# Antibody Fv variants against a P-II family nitrogen regulatory protein

Target, a P-II family nitrogen regulatory protein from Bacteroidota: MKMLVITSIKEDLLAVTHILEKAKVPVFSVTDTIGHKSEHNNYVLNNWFASGDAQTSALFFFSFTDDDKAQQALELVKKFNNETPSAFPIRAFIVPVEASSY

Starting Fv: VH: EVQLVESGGGLVQPGGSLKLSCAASGFTFSSYKMNWVRQAPGKGLEWVARIGAKLFNYDTYYADSVKDRFTISRDDSKNTAYLQMNNLKTEDTAVYYCARSGSRAKDSFRYWGQGTLVTVSS VL: QTVVTQEPSLTVSPGGTVTLTCGSSTGAITVLNIVNWVQQKPGQAPRGLIGSVSYRFSGTPARFSGSLLGGKAALTLSGVQPEDEAEYYCLLEVVDSSVFGGGTKLTVL

All structures and binding outcomes here are computed predictions, not measurements.

## H:A105S

This change adds a hydroxyl to H:A105 in CDR-H3, which shares a backbone hydrogen bond with target E11. (H: and L: mark the binder's heavy and light chains, each numbered sequentially; target residues have no prefix.) If it is applied, predicted binding goes down. The mutant has no reliable pose, leaving the cause unclear.

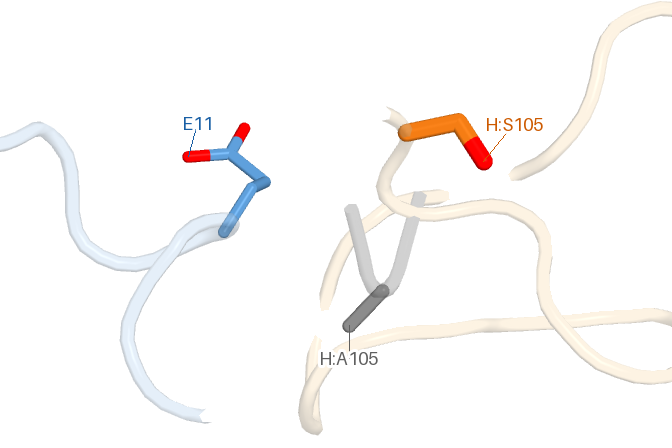
H:A105S laid onto the earlier pose near target E11, with the old side chain gray, the new one orange and the target blue. Here and below, any dashes link polar atoms that lie close in one sampled model; some don't hold up in repeat predictions, and the text doesn't count them.

## L:L32T and L:Y55H

L:L32 in CDR-L1 rests against V30, and L:Y55 in CDR-L2 against E11. Following these changes, predicted binding is reduced. The new contacts are uncertain, but both side chains shrink and may cover less of the target.

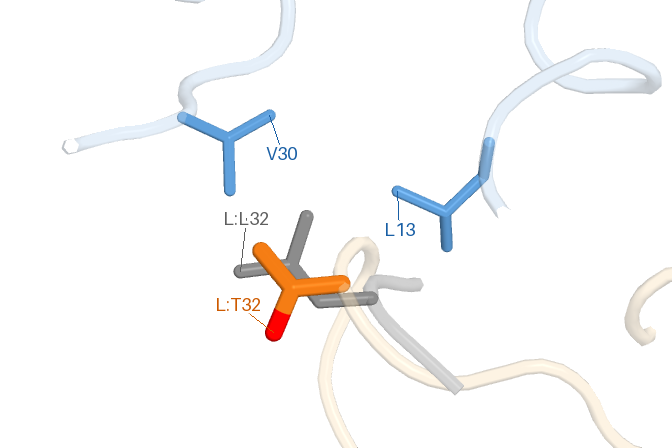
L:L32T with target L13 and V30.

## H:F56Y, H:A105V and L:N33D

H:F56 in CDR-H2 lies against helix residues H18, I19 and K22. H:A105 bonds to the E11 backbone, and L:N33 grazes L13. The binder bearing these changes is predicted to stick worse than the running best. Its placement is unreliable, so the added hydroxyl, branching and charge all remain possible causes.

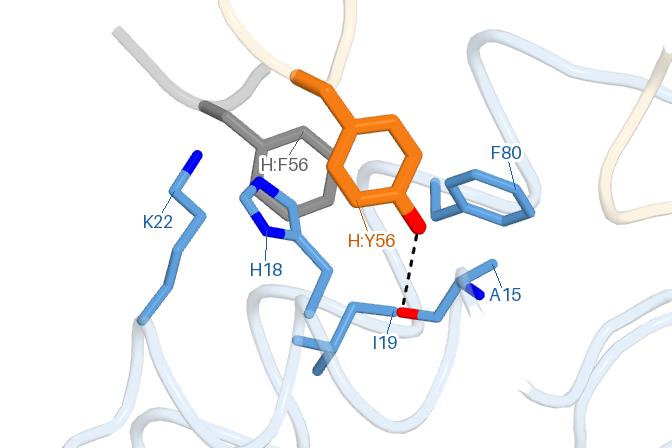
H:F56Y among target H18, I19, K22 and F80.

## H:D59Y and L:Y55H

H:D59 in CDR-H2 hydrogen-bonds to H18 and forms a salt bridge with K22, while L:Y55 touches E11. Against the target, this form is predicted to perform worse than the running best. No dependable pose emerges, but neutral tyrosine cannot keep the salt bridge, which may contribute.

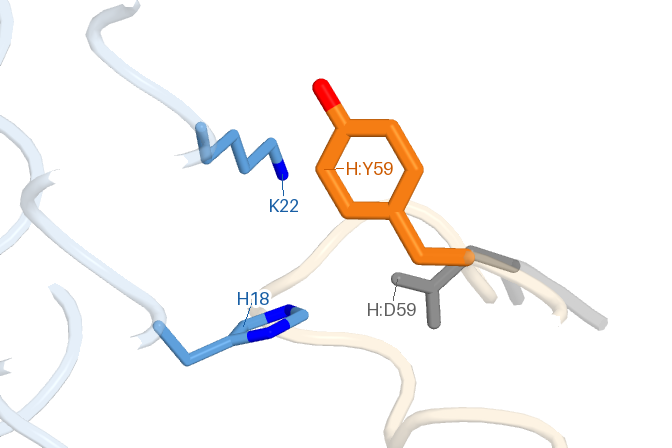
H:D59Y with target H18 and K22.

## H:K33R and H:F56S

H:K33 in CDR-H1 only brushes L14 and H18, whereas H:F56 leans on H18, I19 and K22. If both changes are applied, modelled binding drops. The geometry is uncertain, though serine probably leaves bare a surface that the phenyl ring covers.

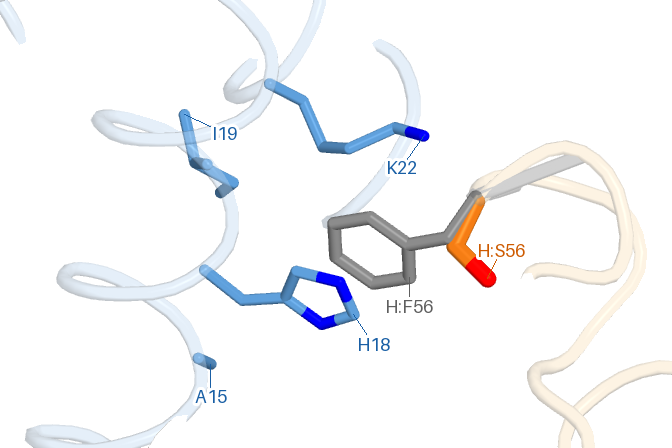
H:F56S laid onto the earlier pose beside target H18, I19 and K22.

## H:F56S, H:R104S and L:V95T

H:R104 in CDR-H3 pairs with the charge of D12, touches F80 and T84, and bonds to the T84 backbone. L:V95 in CDR-L3 meets T17, H18 and E21 on the helix that H:F56 also contacts. Following the three changes, computed binding is reduced. No trustworthy pose results; losing a ring, a salt bridge and some nonpolar surface together is a plausible cause.

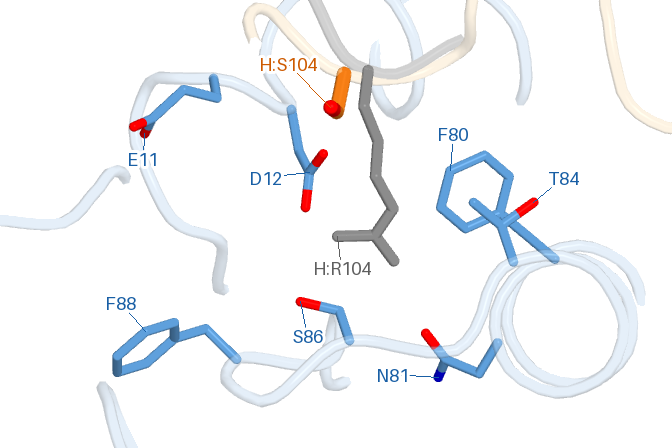
H:R104S laid onto the earlier pose near target D12, F80 and T84.

## H:S31I, H:F56W and H:R104L

H:S31 in CDR-H1 just reaches E83, H:F56 covers the helix around I19, and H:R104 pairs with D12. The binder bearing these changes is expected to stick less well than the running best. Its contacts are unresolved, but leucine offers D12 no charge, and tryptophan may be too bulky.

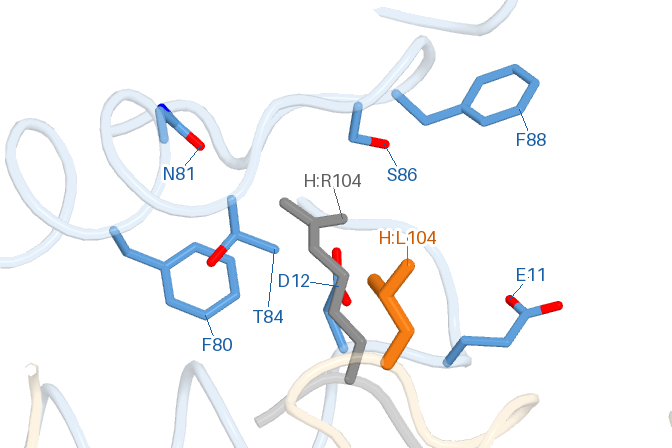
H:R104L with target D12, F80 and T84.

## L:I34L

L:I34 in CDR-L1 sits against the nonpolar pair L13 and L14. The leucine form performs worse than the running best in the prediction, with no settled pose. Since the two side chains are isomers, shape probably matters here as well as hydrophobicity.

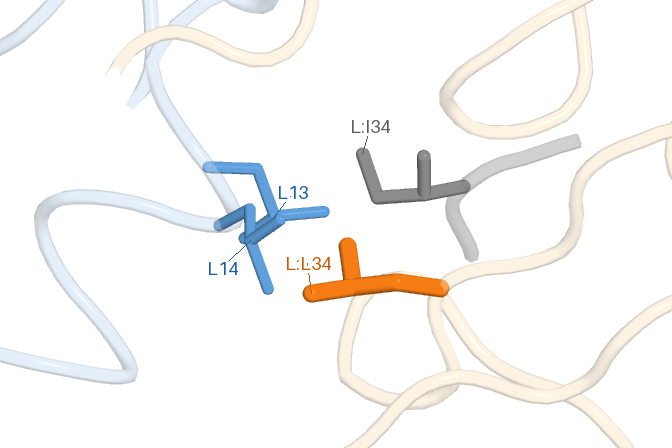
L:I34L with target L13 and L14.

## H:F56Q and L:N33F

These changes remove the ring lying on H18, I19 and K22 and add one in CDR-L1, where L:N33 skims L13. If they are applied, predicted binding falls, and the pose is uncertain. Every mutant replacing H:F56 has lost, suggesting that phenylalanine suits this spot, although none changes it alone.

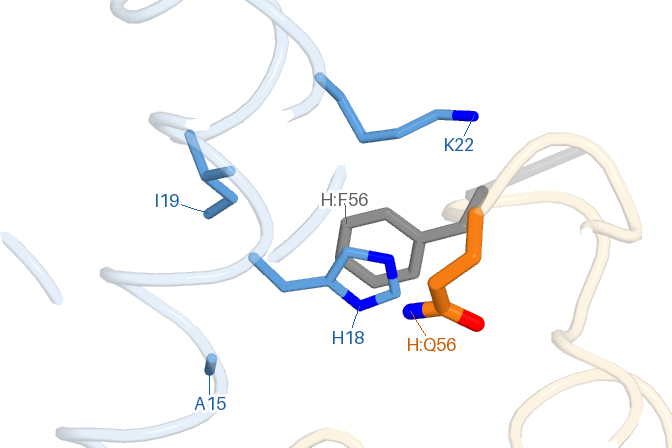
H:F56Q laid onto the earlier pose beside target H18, I19 and K22.

## H:L55G, H:G102I and L:V94L

H:L55 in CDR-H2 contacts helix residues K79 and F80. H:G102 has no consistent target partner, and L:V94 hardly reaches L14. Following these changes, modelled binding is reduced. No clear pose is available, but glycine may forfeit the packing against F80, and isoleucine could strain CDR-H3.

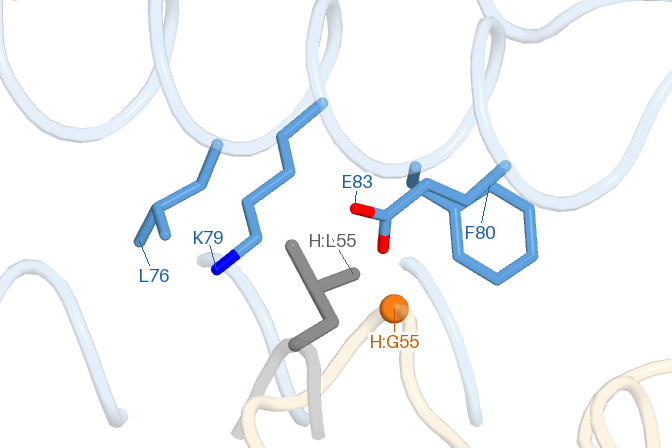
H:L55G with target K79, F80 and E83.

## L:V31N

The running best is still the starting Fv, where L:V31 in CDR-L1 makes only glancing contact with L13 and D32. The binder bearing L:V31N is predicted to stick better and becomes the running best. Asparagine lies against K10 and hydrogen-bonds to D32. An amide likely suits these charged neighbours better than valine's methyl groups do.

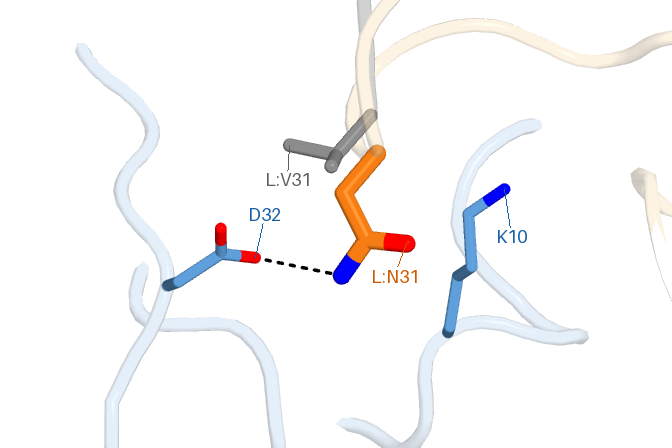
L:V31N with target K10 and D32.

## H:G52Y and H:N57D

In CDR-H2, H:G52 makes no lasting target contact and H:N57 merely brushes K22. This form is predicted to perform far better than the running best, and both changes carry forward.

Tyrosine rests on H18, and aspartate gives K22 a salt bridge. H:D59 also settles against H18, while H:F56 loses a backbone hydrogen bond with K22 and L:V95 leaves E21. H:R104 gains contact with E11 and trades its T84 hydrogen bond for one to S86. Covering H18 and matching the charge of K22 probably explain the gain, though their shares cannot be separated.

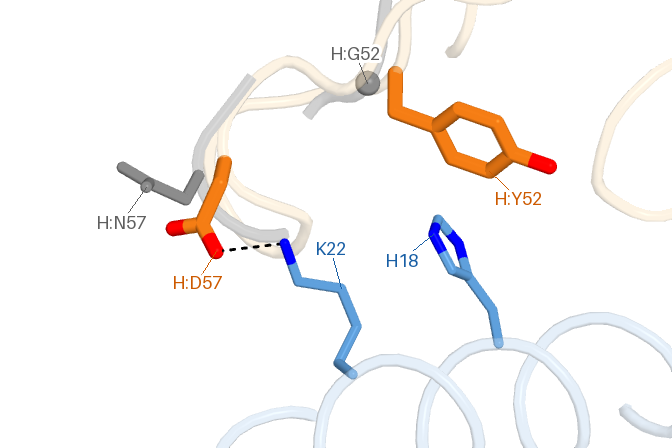
H:G52Y and H:N57D with target H18 and K22.

## H:S103P and L:V53T

H:S103 in CDR-H3 touches F80, and L:V53 in CDR-L2 grazes K10. If both changes are applied, predicted binding goes up, so both are kept.

Proline sits against T84, and threonine hydrogen-bonds to K10. H:R104 regains its bond to the T84 backbone while leaving E11 and S86, and packing against K10 passes from L:N31 to L:I34. A stiffer CDR-H3, a polar partner for K10, or both may be responsible.

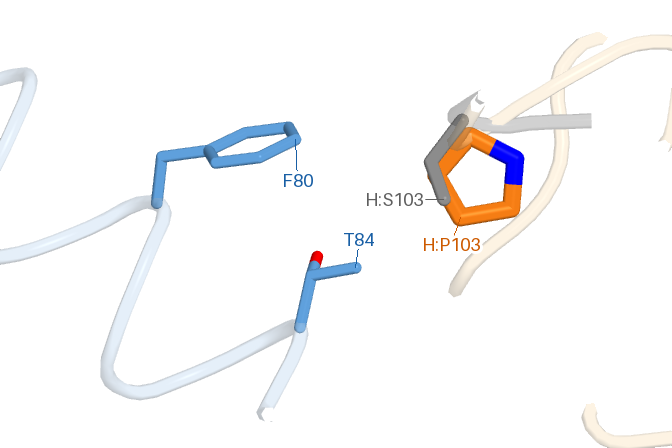
H:S103P with target F80 and T84.

## L:L32T and L:E93W

L:L32 covers strand residue V30, and L:E93 in CDR-L3 lies against L14. Following these changes, predicted binding is greatly reduced. Both replacements keep those partners and H:R104 gains a hydrogen bond to S86, so the contacts do not explain the loss. L:L32T appears in two losing mutants, but never alone.

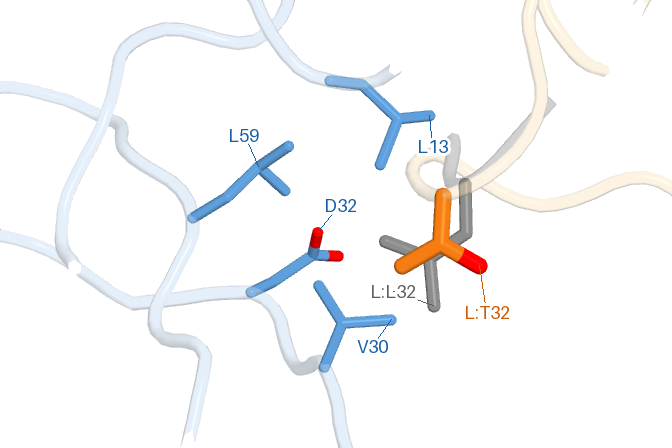
L:L32T among target L13, V30, D32 and L59.

## H:L55Q and H:D59L

H:L55 now spans K79, F80 and E83, while H:D59 bonds to H18 and pairs with K22. The binder bearing these changes is predicted to stick far worse than the running best.

Glutamine retains F80 and adds a backbone hydrogen bond with K22, but loses K79 and E83. Leucine merely touches H18. H:D57 no longer nestles against K22, although H:R104 gains contact with E11. Each position probably receives unsuitable chemistry: a polar group where packing is needed, and a nonpolar one where charge is needed.

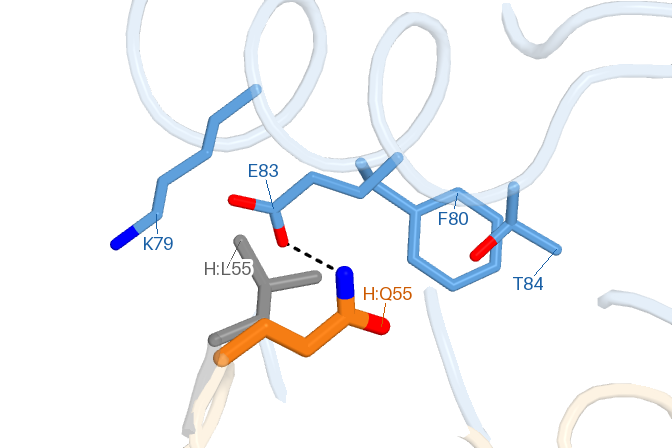
H:L55Q with target K79, F80, E83 and T84.

## H:R104K, H:A105S and L:V94Y

H:R104 pairs with D12 and bonds to the T84 backbone, H:A105 touches E11 and bonds to its backbone, and L:V94 skims L14. This form is predicted to outperform the running best, and all three changes carry forward.

Lysine keeps the D12 salt bridge and lies along E11 and T84, without the T84 hydrogen bond. Serine adds a side-chain bond to the E11 backbone, tyrosine remains marginal at L14, and L:N31 again rests against K10. The closer engagement of E11 may help. However, H:A105S alone loses in the starting Fv, so either its effect depends on its surroundings or the other changes outweigh it.

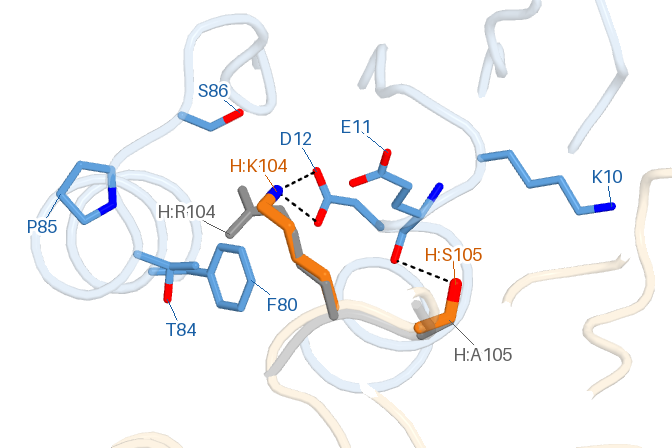
H:R104K and H:A105S with target E11, D12 and T84.

## L:I34D and L:S52E

L:I34 contacts K10, L13 and L14, while L:S52 in CDR-L2 just reaches K10 and E11. If both changes are applied, computed binding goes down.

Aspartate keeps only L14, and L:N33 loses a backbone hydrogen bond with K10. Glutamate meets K10 and E11 and bonds to the E11 backbone, but brings two negative charges close. Lost nonpolar packing and this repulsion may outweigh the gains, which include a salt bridge from H:K104 to E11.

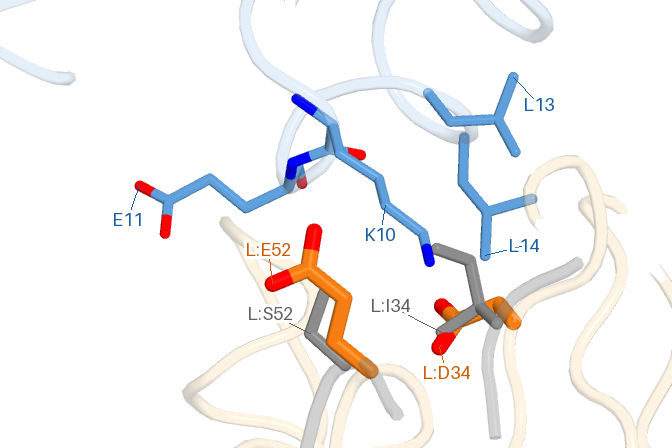
L:I34D and L:S52E with target K10, E11, L13 and L14.

## H:D57W and L:N31T

H:D57 pairs with K22, and L:N31 both touches and hydrogen-bonds to K10 and D32. Following these changes, predicted binding is reduced.

Tryptophan reaches K22 and L76 but forms no salt bridge, and H:L55 loses E83. Threonine keeps the D32 bond and the backbone bond with K10, but loses the other K10 bond and the packing against both. The missing polar interactions are a likely cause.

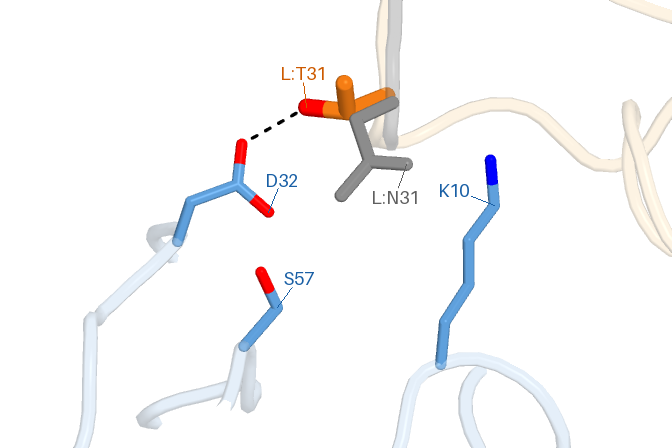
L:N31T with target K10, D32 and S57.

## The overall best and what the target wants

The best design carries H:G52Y, H:N57D, H:S103P, H:R104K, H:A105S, L:V31N, L:V53T and L:V94Y. It is predicted to bind far better than the starting Fv, with a confidently modelled interface.

Final Fv: VH: EVQLVESGGGLVQPGGSLKLSCAASGFTFSSYKMNWVRQAPGKGLEWVARIYAKLFDYDTYYADSVKDRFTISRDDSKNTAYLQMNNLKTEDTAVYYCARSGPKSKDSFRYWGQGTLVTVSS VL: QTVVTQEPSLTVSPGGTVTLTCGSSTGAITNLNIVNWVQQKPGQAPRGLIGSTSYRFSGTPARFSGSLLGGKAALTLSGVQPEDEAEYYCLLEYVDSSVFGGGTKLTVL

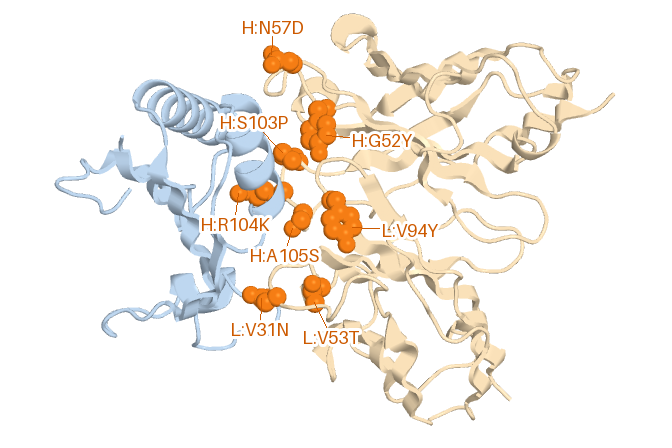
The final complex, with the target pale blue, the binder pale orange and side chains that differ from the start as orange spheres.

On the target's helices, the predictions favor aspartates at H:57 and H:59 facing K22, aromatic rings at H:52 and H:56 around H18, and leucine at H:55 against K79, F80 and E83. Across L13, L14, T17 and V30, they favor aliphatic side chains at L:32, L:34 and L:95, with isoleucine preferred even to leucine at L:34.

Around the charged K10–D12 loop, they favor polar partners: asparagine at L:31 linking K10 and D32, threonine at L:53, a positive charge at H:104 for D12, and a backbone bond from H:105 to E11, with proline nearby at H:103. Most of these preferences rest on grouped changes; those at L:31 and L:34 have single-change support.

The predictions argue against removing the acids that face K22, replacing H:F56, shrinking the nonpolar contacts or making them polar, and placing a negative charge beside E11.